A tryptophan sits near the start of a target helix, followed by alanine, leucines and a phenylalanine, with lysines and arginines close by. This site belongs to a cation transport ATPase from Grimontia hollisae, and facing it is a 92-residue minibinder.

Target sequence: MNANAFIVQRKLTLITPLSKELETALYEHGILKLKQCGNQLILTYDASQHSLTSILSAVEMPLTDSLWQRALRKLYAFKDQNIADGARHEPHCCNKIQTPRRE

Starting binder: SLREALERVLARAKALEAEVARLKRKGHGSDKDKKKIKKAIKVIEDALKKILGQVDPEFAEGLDDVIAENEGDLEEAVQTLIVLIRPLIEEL

A model of the two together, with the target as the first chain:
Amino acid sequence: MNANAFIVQRKLTLITPLSKELETALYEHGILKLKQCGNQLILTYDASQHSLTSILSAVEMPLTDSLWQRALRKLYAFKDQNIADGARHEPHCCNKIQTPRRE
Amino acid sequence: SLREALERVLARAKALEAEVARLKRKGHGSDKDKKKIKKAIKVIEDALKKILGQVDPEFAEGLDDVIAENEGDLEEAVQTLIVLIRPLIEEL
Repeated sequence: MNANAFIVQRKLTLITPLSKELETALYEHGILKLKQCGNQLILTYDASQHSLTSILSAVEMPLTDSLWQRALRKLYAFKDQNIADGARHEPHCCNKIQTPRRE
Repeated sequence: SLREALERVLARAKALEAEVARLKRKGHGSDKDKKKIKKAIKVIEDALKKILGQVDPEFAEGLDDVIAENEGDLEEAVQTLIVLIRPLIEEL
């Protein structure tokens, strides 16, 4: 099991820099690392345990609302869900009886 | 219009998704098949940059970053394109 396979970085664009209170809240809601560079915010988290959608629901951040940013957030939600779905197929399942030889 | 151009690119991406799924059902694609799919992804990416680079300068750089993250998984790369295009059409 490779835990690093679930660790993701997501880039967001801020209207204003994050306050220290918001940074603390992000860490409390599962962010492992954050980095601000200009108006870009890079959040690192474990996508098997958290999603960007859930983090953004819990922490109100001053994010931009461009066409690209709306599309990007939907993409991140899709990618996070795929990782969470993959993590739910933990190697506990021993009833994998379908084989790929039926093509 | 931009919407119509995006709809055409979406149709091309969906056709590519079907082709990738068909190759996967056969067990796997050859190296030649994978290279053709990579080229088709690049064509779609370049079309998106051309259509949307005029509207949102962030798009071209952001798309490069996002597609680079899908290295080695052609199905995911095609899905990424579709997931990005669909909401853009809805906004236009």

All structures here are computer models, and every effect on binding is predicted from them, not measured. Each variant makes substitutions in the parent, the best binder so far, and replaces it only by ranking higher.

What do D56E, L84F and E90Q do to binding?

Result: They are predicted to impair it. Binder Leu84 rests against target Trp68, Ala71 and Leu75, whereas phenylalanine keeps only Ala71. The pose shifts, and binder position 56 loses its hydrogen bond to the backbone of target Trp68.

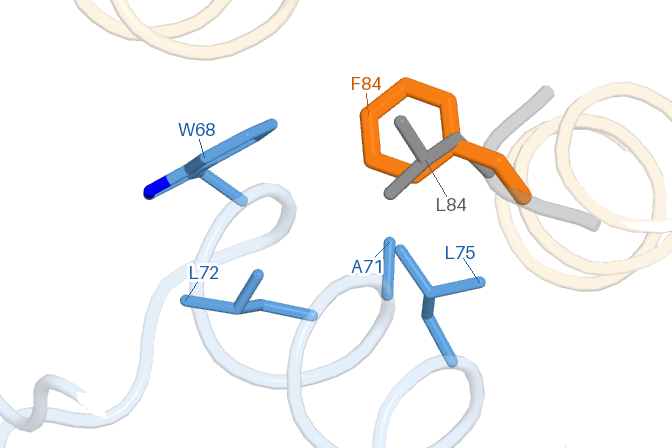
L84F beside target Trp68, Ala71 and Leu75, with the old side chain gray, the new one orange and target residues blue. The close-ups each come from a single predicted structure, whose polar contacts are dashed; the text follows the consensus of the predictions, so the two can differ.

Do R25K, F59Y and L88H strengthen the binder's hold?

Result: No, predicted binding gets weaker. Binder Tyr59 reaches beyond target Trp68 to Leu67 and Ala71, but binder positions 87 and 88 both lose that alanine. A polar histidine may suit this nonpolar patch poorly.

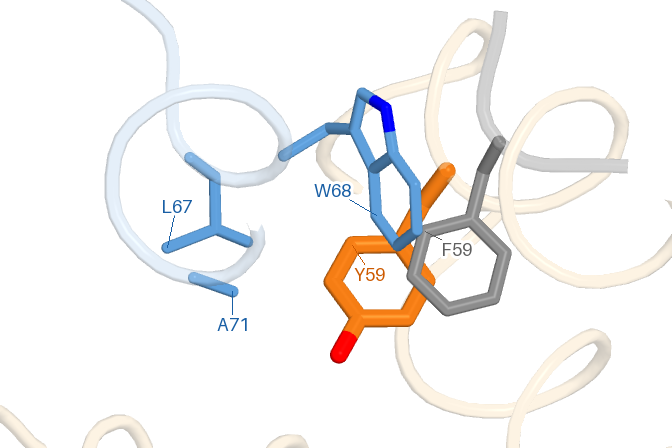
F59Y beside target Leu67, Trp68 and Ala71.

Would a variant with K35R, A60R and E91D outcompete the parent?

Result: Plausibly not; the models look evenly matched. Neither new arginine engages the target. Binder Asp91 gives up glutamate's packing but preserves the salt bridge to target Arg70.

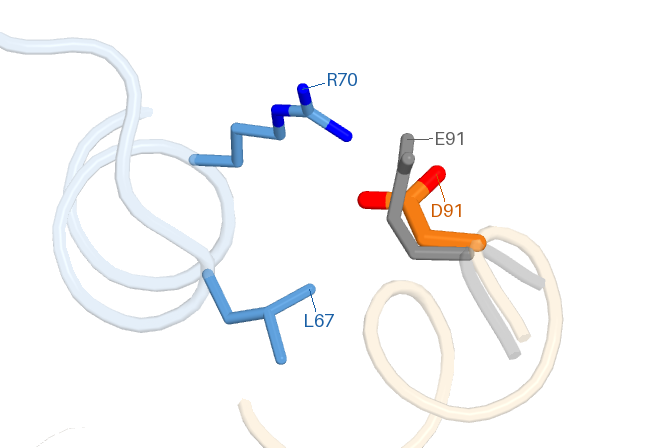
E91D beside target Leu67 and Arg70, with the old binder overlaid on the new pose.

How do D56Q, D65T and E76Y affect binding?

Result: They impair it in the model. Binder position 76 trades a salt bridge with target Lys79 for packing against Phe78. Hydrogen bonds to target Thr13 and the Trp68 backbone also disappear, and the aromatic contact apparently cannot compensate.

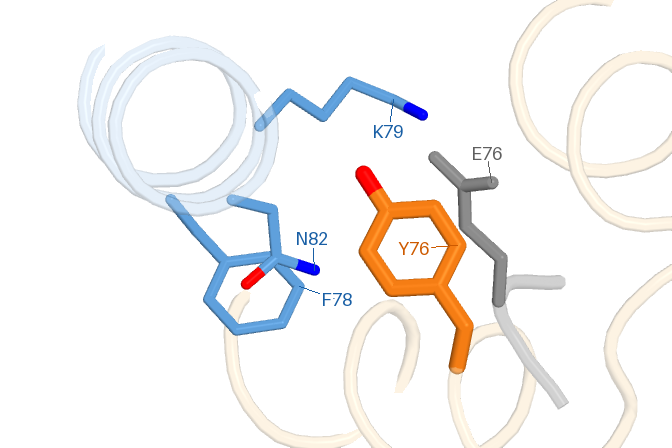
E76Y beside target Phe78, Lys79 and Asn82.

Do F59W, V83Y and E90Y tighten the grip?

Result: No, it is expected to loosen. Binder Trp59 adds target Ala71 and binder Tyr83 adds target Lys74, but binder positions 87, 88 and 91 lose packing. The larger rings may prop the binder's fourth helix away.

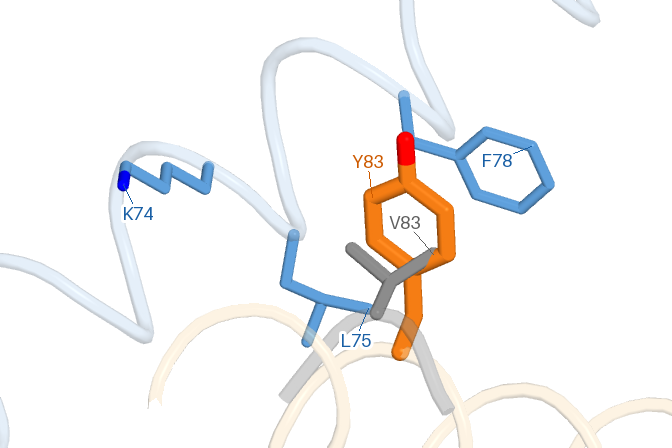
V83Y beside target Lys74, Leu75 and Phe78.

Would a variant with D56S, V66F and E91Q beat the parent?

Result: No, it is predicted to lose badly. The replaced residues supply a hydrogen bond to target Trp68, packing against Trp68 and Leu75, and a salt bridge to Arg70. The variant cannot be placed reliably, so its contacts offer no explanation.

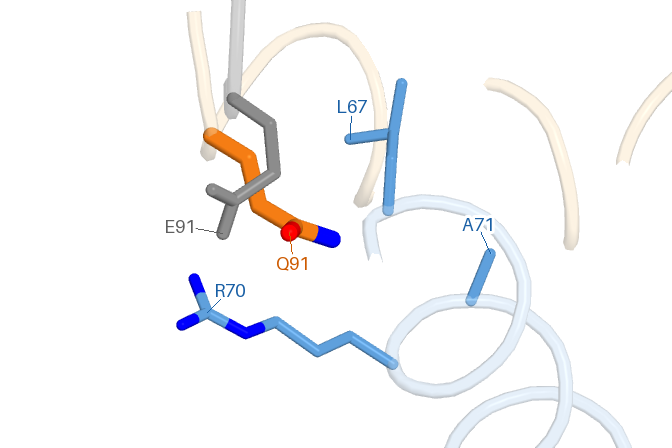
E91Q beside target Leu67, Arg70 and Ala71.

What happens to binding with V55M, E58F and N70Q?

Result: Essentially nothing, by prediction. Binder Phe58 swaps hydrogen bonds to target Thr13 and Gln69 for packing against Thr13 and Asn39. Binder Met55 meets target Leu67, and binder Gln70 still hydrogen-bonds to target Lys79. Gains and losses seem to cancel.

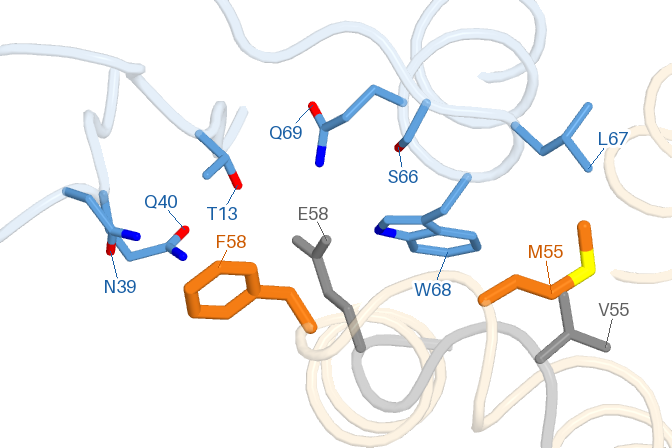
E58F and V55M beside target Thr13, Asn39, Leu67 and Gln69.

Do K14E, F59A and T80S strengthen the hold?

Result: Yes, predicted binding strengthens, and this becomes the parent. Binder Ala59 still touches target Trp68, and binder Leu52 now joins it, suggesting that removing the ring makes room. This comes although binder Ser80 only grazes target Leu75 and binder Asp56 loses its hydrogen bond.

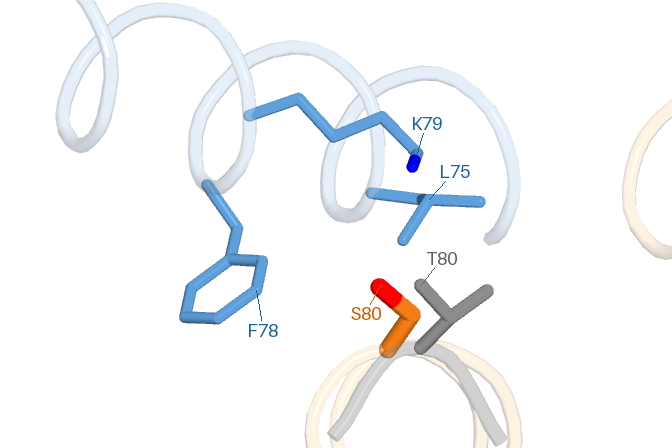
T80S beside target Leu75, Phe78 and Lys79.

Would a variant with L52W, S80M and P87W outcompete this parent?

Result: No, it would plausibly lose. Each larger side chain touches more of the target, with binder Trp87 reaching target Leu67 and Arg70. Yet binder Leu88 and Leu92 lose packing, so the added bulk may displace its neighbours.

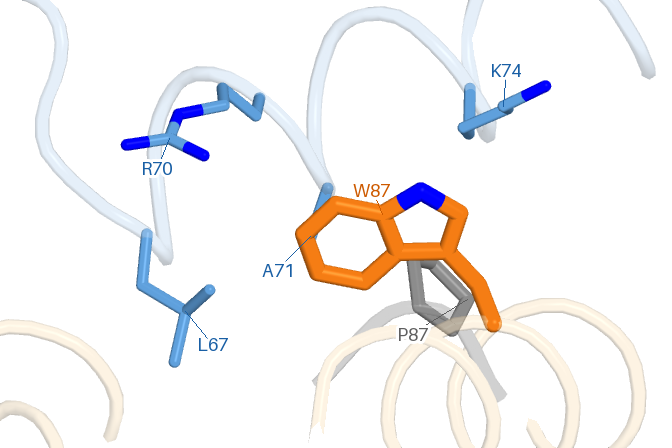
P87W beside target Leu67, Arg70, Ala71 and Lys74.

What do I44V, N70D and E91A mean for binding?

Result: A predicted improvement, and all three are carried forward. Binder Asp70 turns a hydrogen bond with target Lys79 into a salt bridge, and binder Ser80 settles against target Leu75. Binder Ala91 keeps target Leu67 but forfeits the Arg70 salt bridge. No single substitution can be credited.

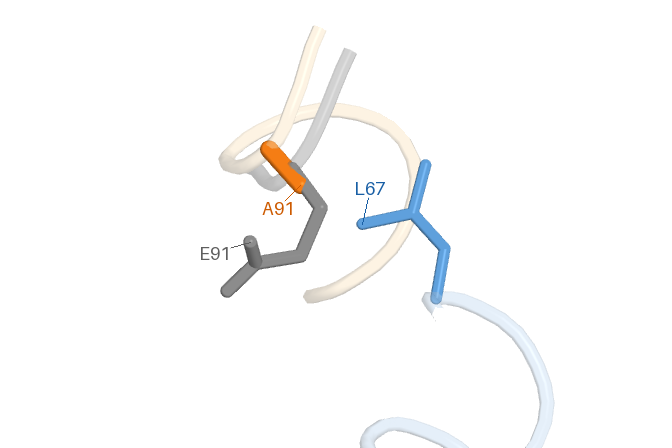
E91A beside target Leu67, with the old binder overlaid on the new pose.

Do E45I, D56G and V83F make the binder hold more firmly?

Result: No, computed binding is far weaker. Binder Val83 lies against target Leu75 and Phe78, while phenylalanine keeps only Phe78. A new salt bridge from binder Glu90 to target Lys74 does not rescue the variant.

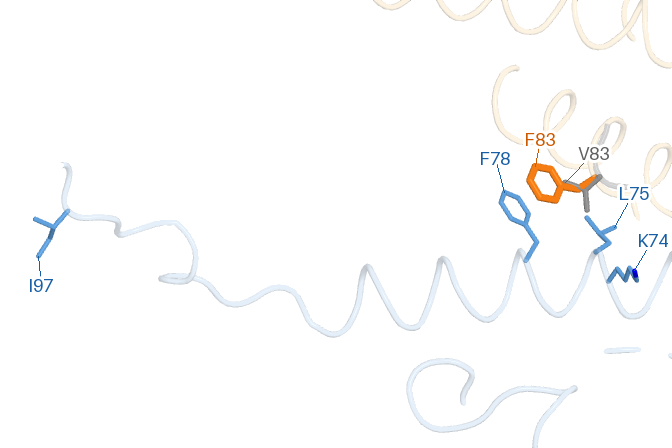
V83F beside target Lys74, Leu75 and Phe78.

Would V83F outdo the parent alongside E17H and A60E?

Result: No, it is expected to lose. Binder positions 17 and 60 make no lasting target contact, so the likeliest cause is again the loss of target Leu75 from binder position 83.

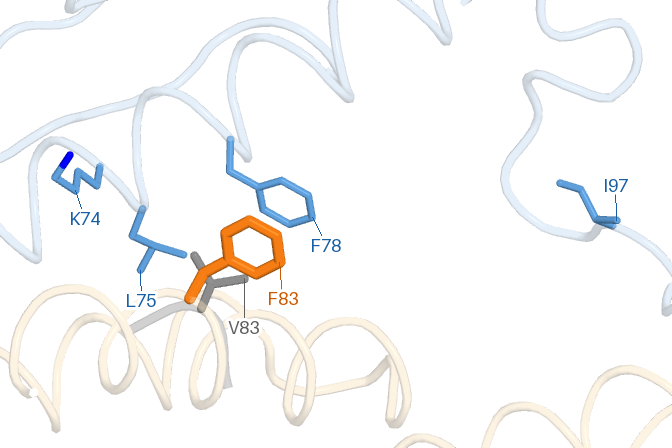
V83F among target Leu75, Phe78 and Ile97.

How does binding respond to K24A, V66Q and E76Y?

Result: It is predicted to suffer. Binder Gln66 hydrogen-bonds to target Lys79, and binder Tyr76 leans on the same lysine. Binder Ser80 loses both that lysine and target Leu75, perhaps crowded out by the newcomers.

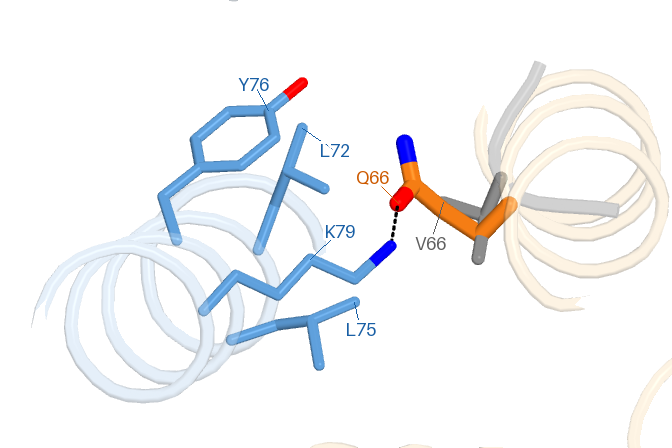
V66Q beside target Leu72, Leu75 and Lys79.

Do E17L, L63W and L84I strengthen the grip?

Result: No, modelled binding weakens sharply. Binder Trp63 gains target Trp68, but binder Ile84 misses target Leu72, and binder Ser80 again loses its packing and hydrogen bond. Isoleucine branches closer to the backbone than leucine and may fit less well here.

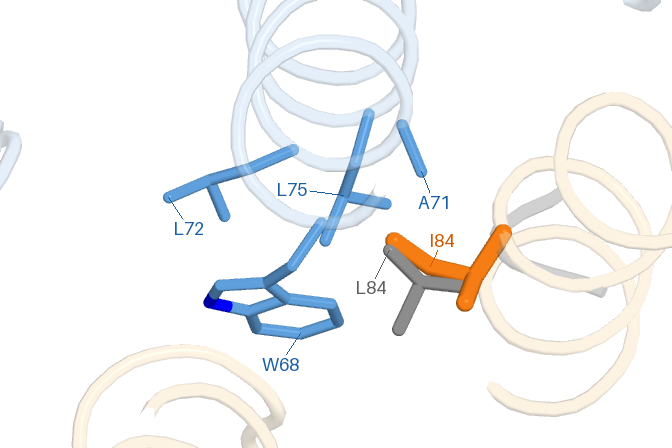
L84I beside target Trp68, Ala71, Leu72 and Leu75.

Would a variant with E69S, V83I and A91I win against the parent?

Result: No, it is predicted to fall far behind. Both isoleucines maintain their packing, but the salt bridges from binder Glu69 to target Arg10 and from binder Asp70 to target Lys79 vanish. Lost charge pairing and extra bulk could both contribute.

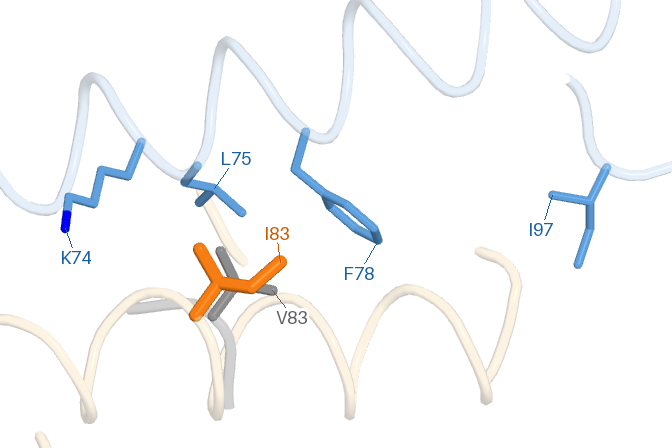
V83I beside target Lys74, Leu75 and Phe78.

What about E17Y, K24A and A91D?

Result: No real effect on predicted binding. Binder Asp91 only brushes target Leu67, Arg70 and Lys74, and the other two positions make no lasting contact. The alanine's packing against target Leu67 appears dispensable.

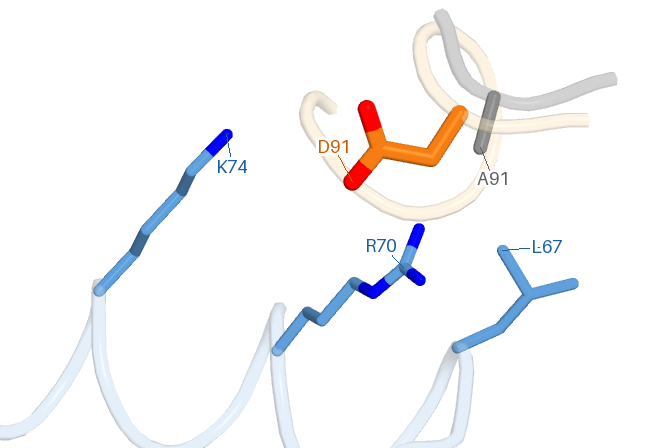
A91D beside target Leu67, Arg70 and Lys74.

Do R25Q, D70G and L88S tighten the hold?

Result: No, computed binding stays roughly where it was. Binder Gly70 drops the salt bridge to target Lys79, and binder Ser88 scarcely reaches target Leu67 and Ala71. Fresh packing by binder Val66, Val83 and Leu92 may make up the difference.

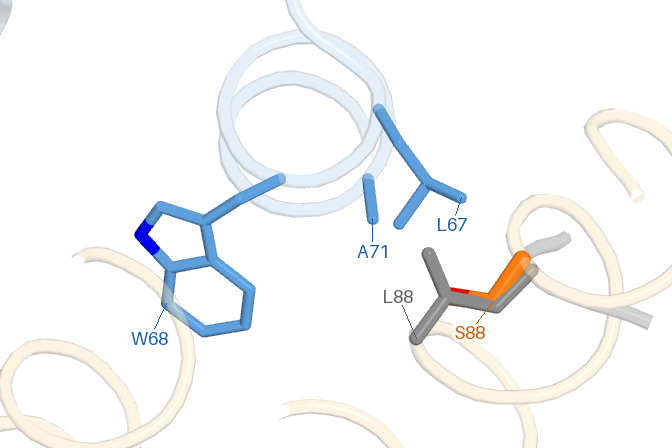
L88S beside target Leu67, Trp68 and Ala71.

Would a variant with E17H, I67E and V83F outcompete the parent?

Result: No, it is expected to lose heavily. Binder Phe83 again misses target Leu75. Contacts do not explain why this fares worse than E17H, A60E and V83F, though replacing nonpolar Ile67 with a charge might disturb the binder's own fold.

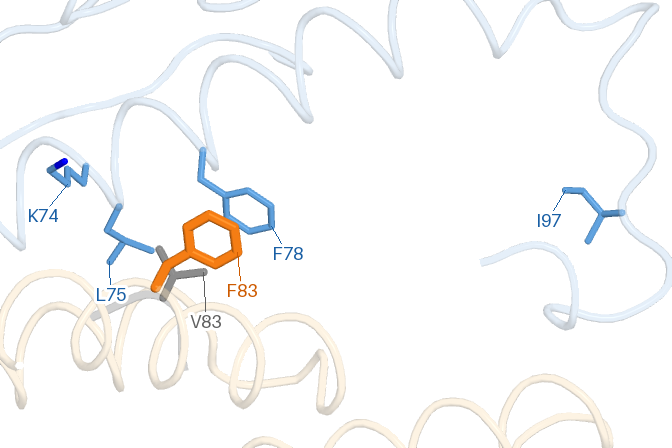
V83F near target Lys74, Leu75, Phe78 and Ile97.

What do K24F, A59M and L88E do to binding?

Result: They are predicted to impair it greatly. Binder Glu88 brings a charge to a nonpolar patch and loses target Ala71. Binder Met59 keeps target Trp68, but its bulk may shift binder Glu58, which loses its hydrogen bond to target Thr13.

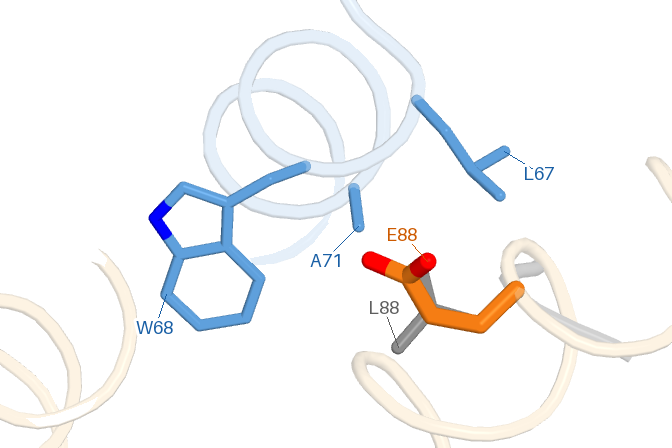
L88E beside target Leu67, Trp68 and Ala71.

The best design overall carries K14E, I44V, F59A, N70D, T80S and E91A. It ranks far above the start, and its interface is predicted with confidence.

Final binder: SLREALERVLARAEALEAEVARLKRKGHGSDKDKKKIKKAIKVVEDALKKILGQVDPEAAEGLDDVIAEDEGDLEEAVQSLIVLIRPLIEAL

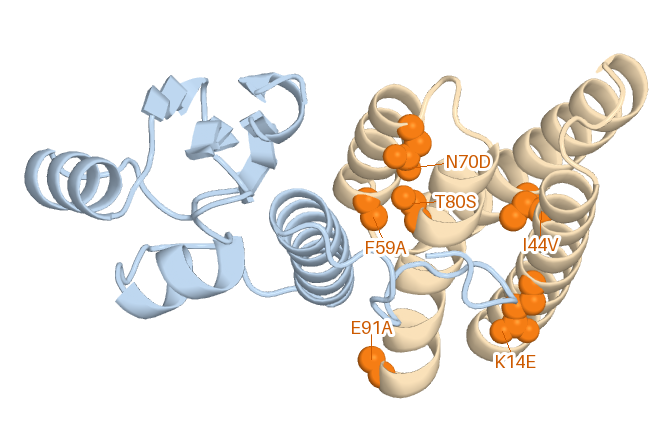
The whole final complex, with the target pale blue, the binder pale orange and side chains that differ from the start as orange spheres.

So what does this target want? Because substitutions come in groups, each position's role is an inference. The predictions favor modest nonpolar side chains along the target helix: binder Leu84 against target Trp68, Ala71, Leu72 and Leu75, binder Val83 against target Leu75 and Phe78, and binder Val66 against target Leu75. They also favor small residues nearby, with binder Ala59 sharing target Trp68 with binder Leu52, and binder Ser80 touching target Leu75 while hydrogen-bonding to Lys79.

Around this core, the favored design is acidic. Binder Asp65, Glu69 and Asp70 pair with target Lys11, Arg10 and Lys79, and binder Glu58 hydrogen-bonds to target Thr13 and Gln69, although binder positions 58 and 70 can change without evident cost. Binder position 91 accepts alanine or aspartate, and position 88 leucine or serine.

The predictions disfavor binders that replace Val66, Val83 or Leu84, even with isoleucine at the latter two, as well as those with bulk at 59, tyrosine at 76, or histidine or glutamate at 88. On this surface, a larger side chain often gains contacts while its neighbours lose theirs.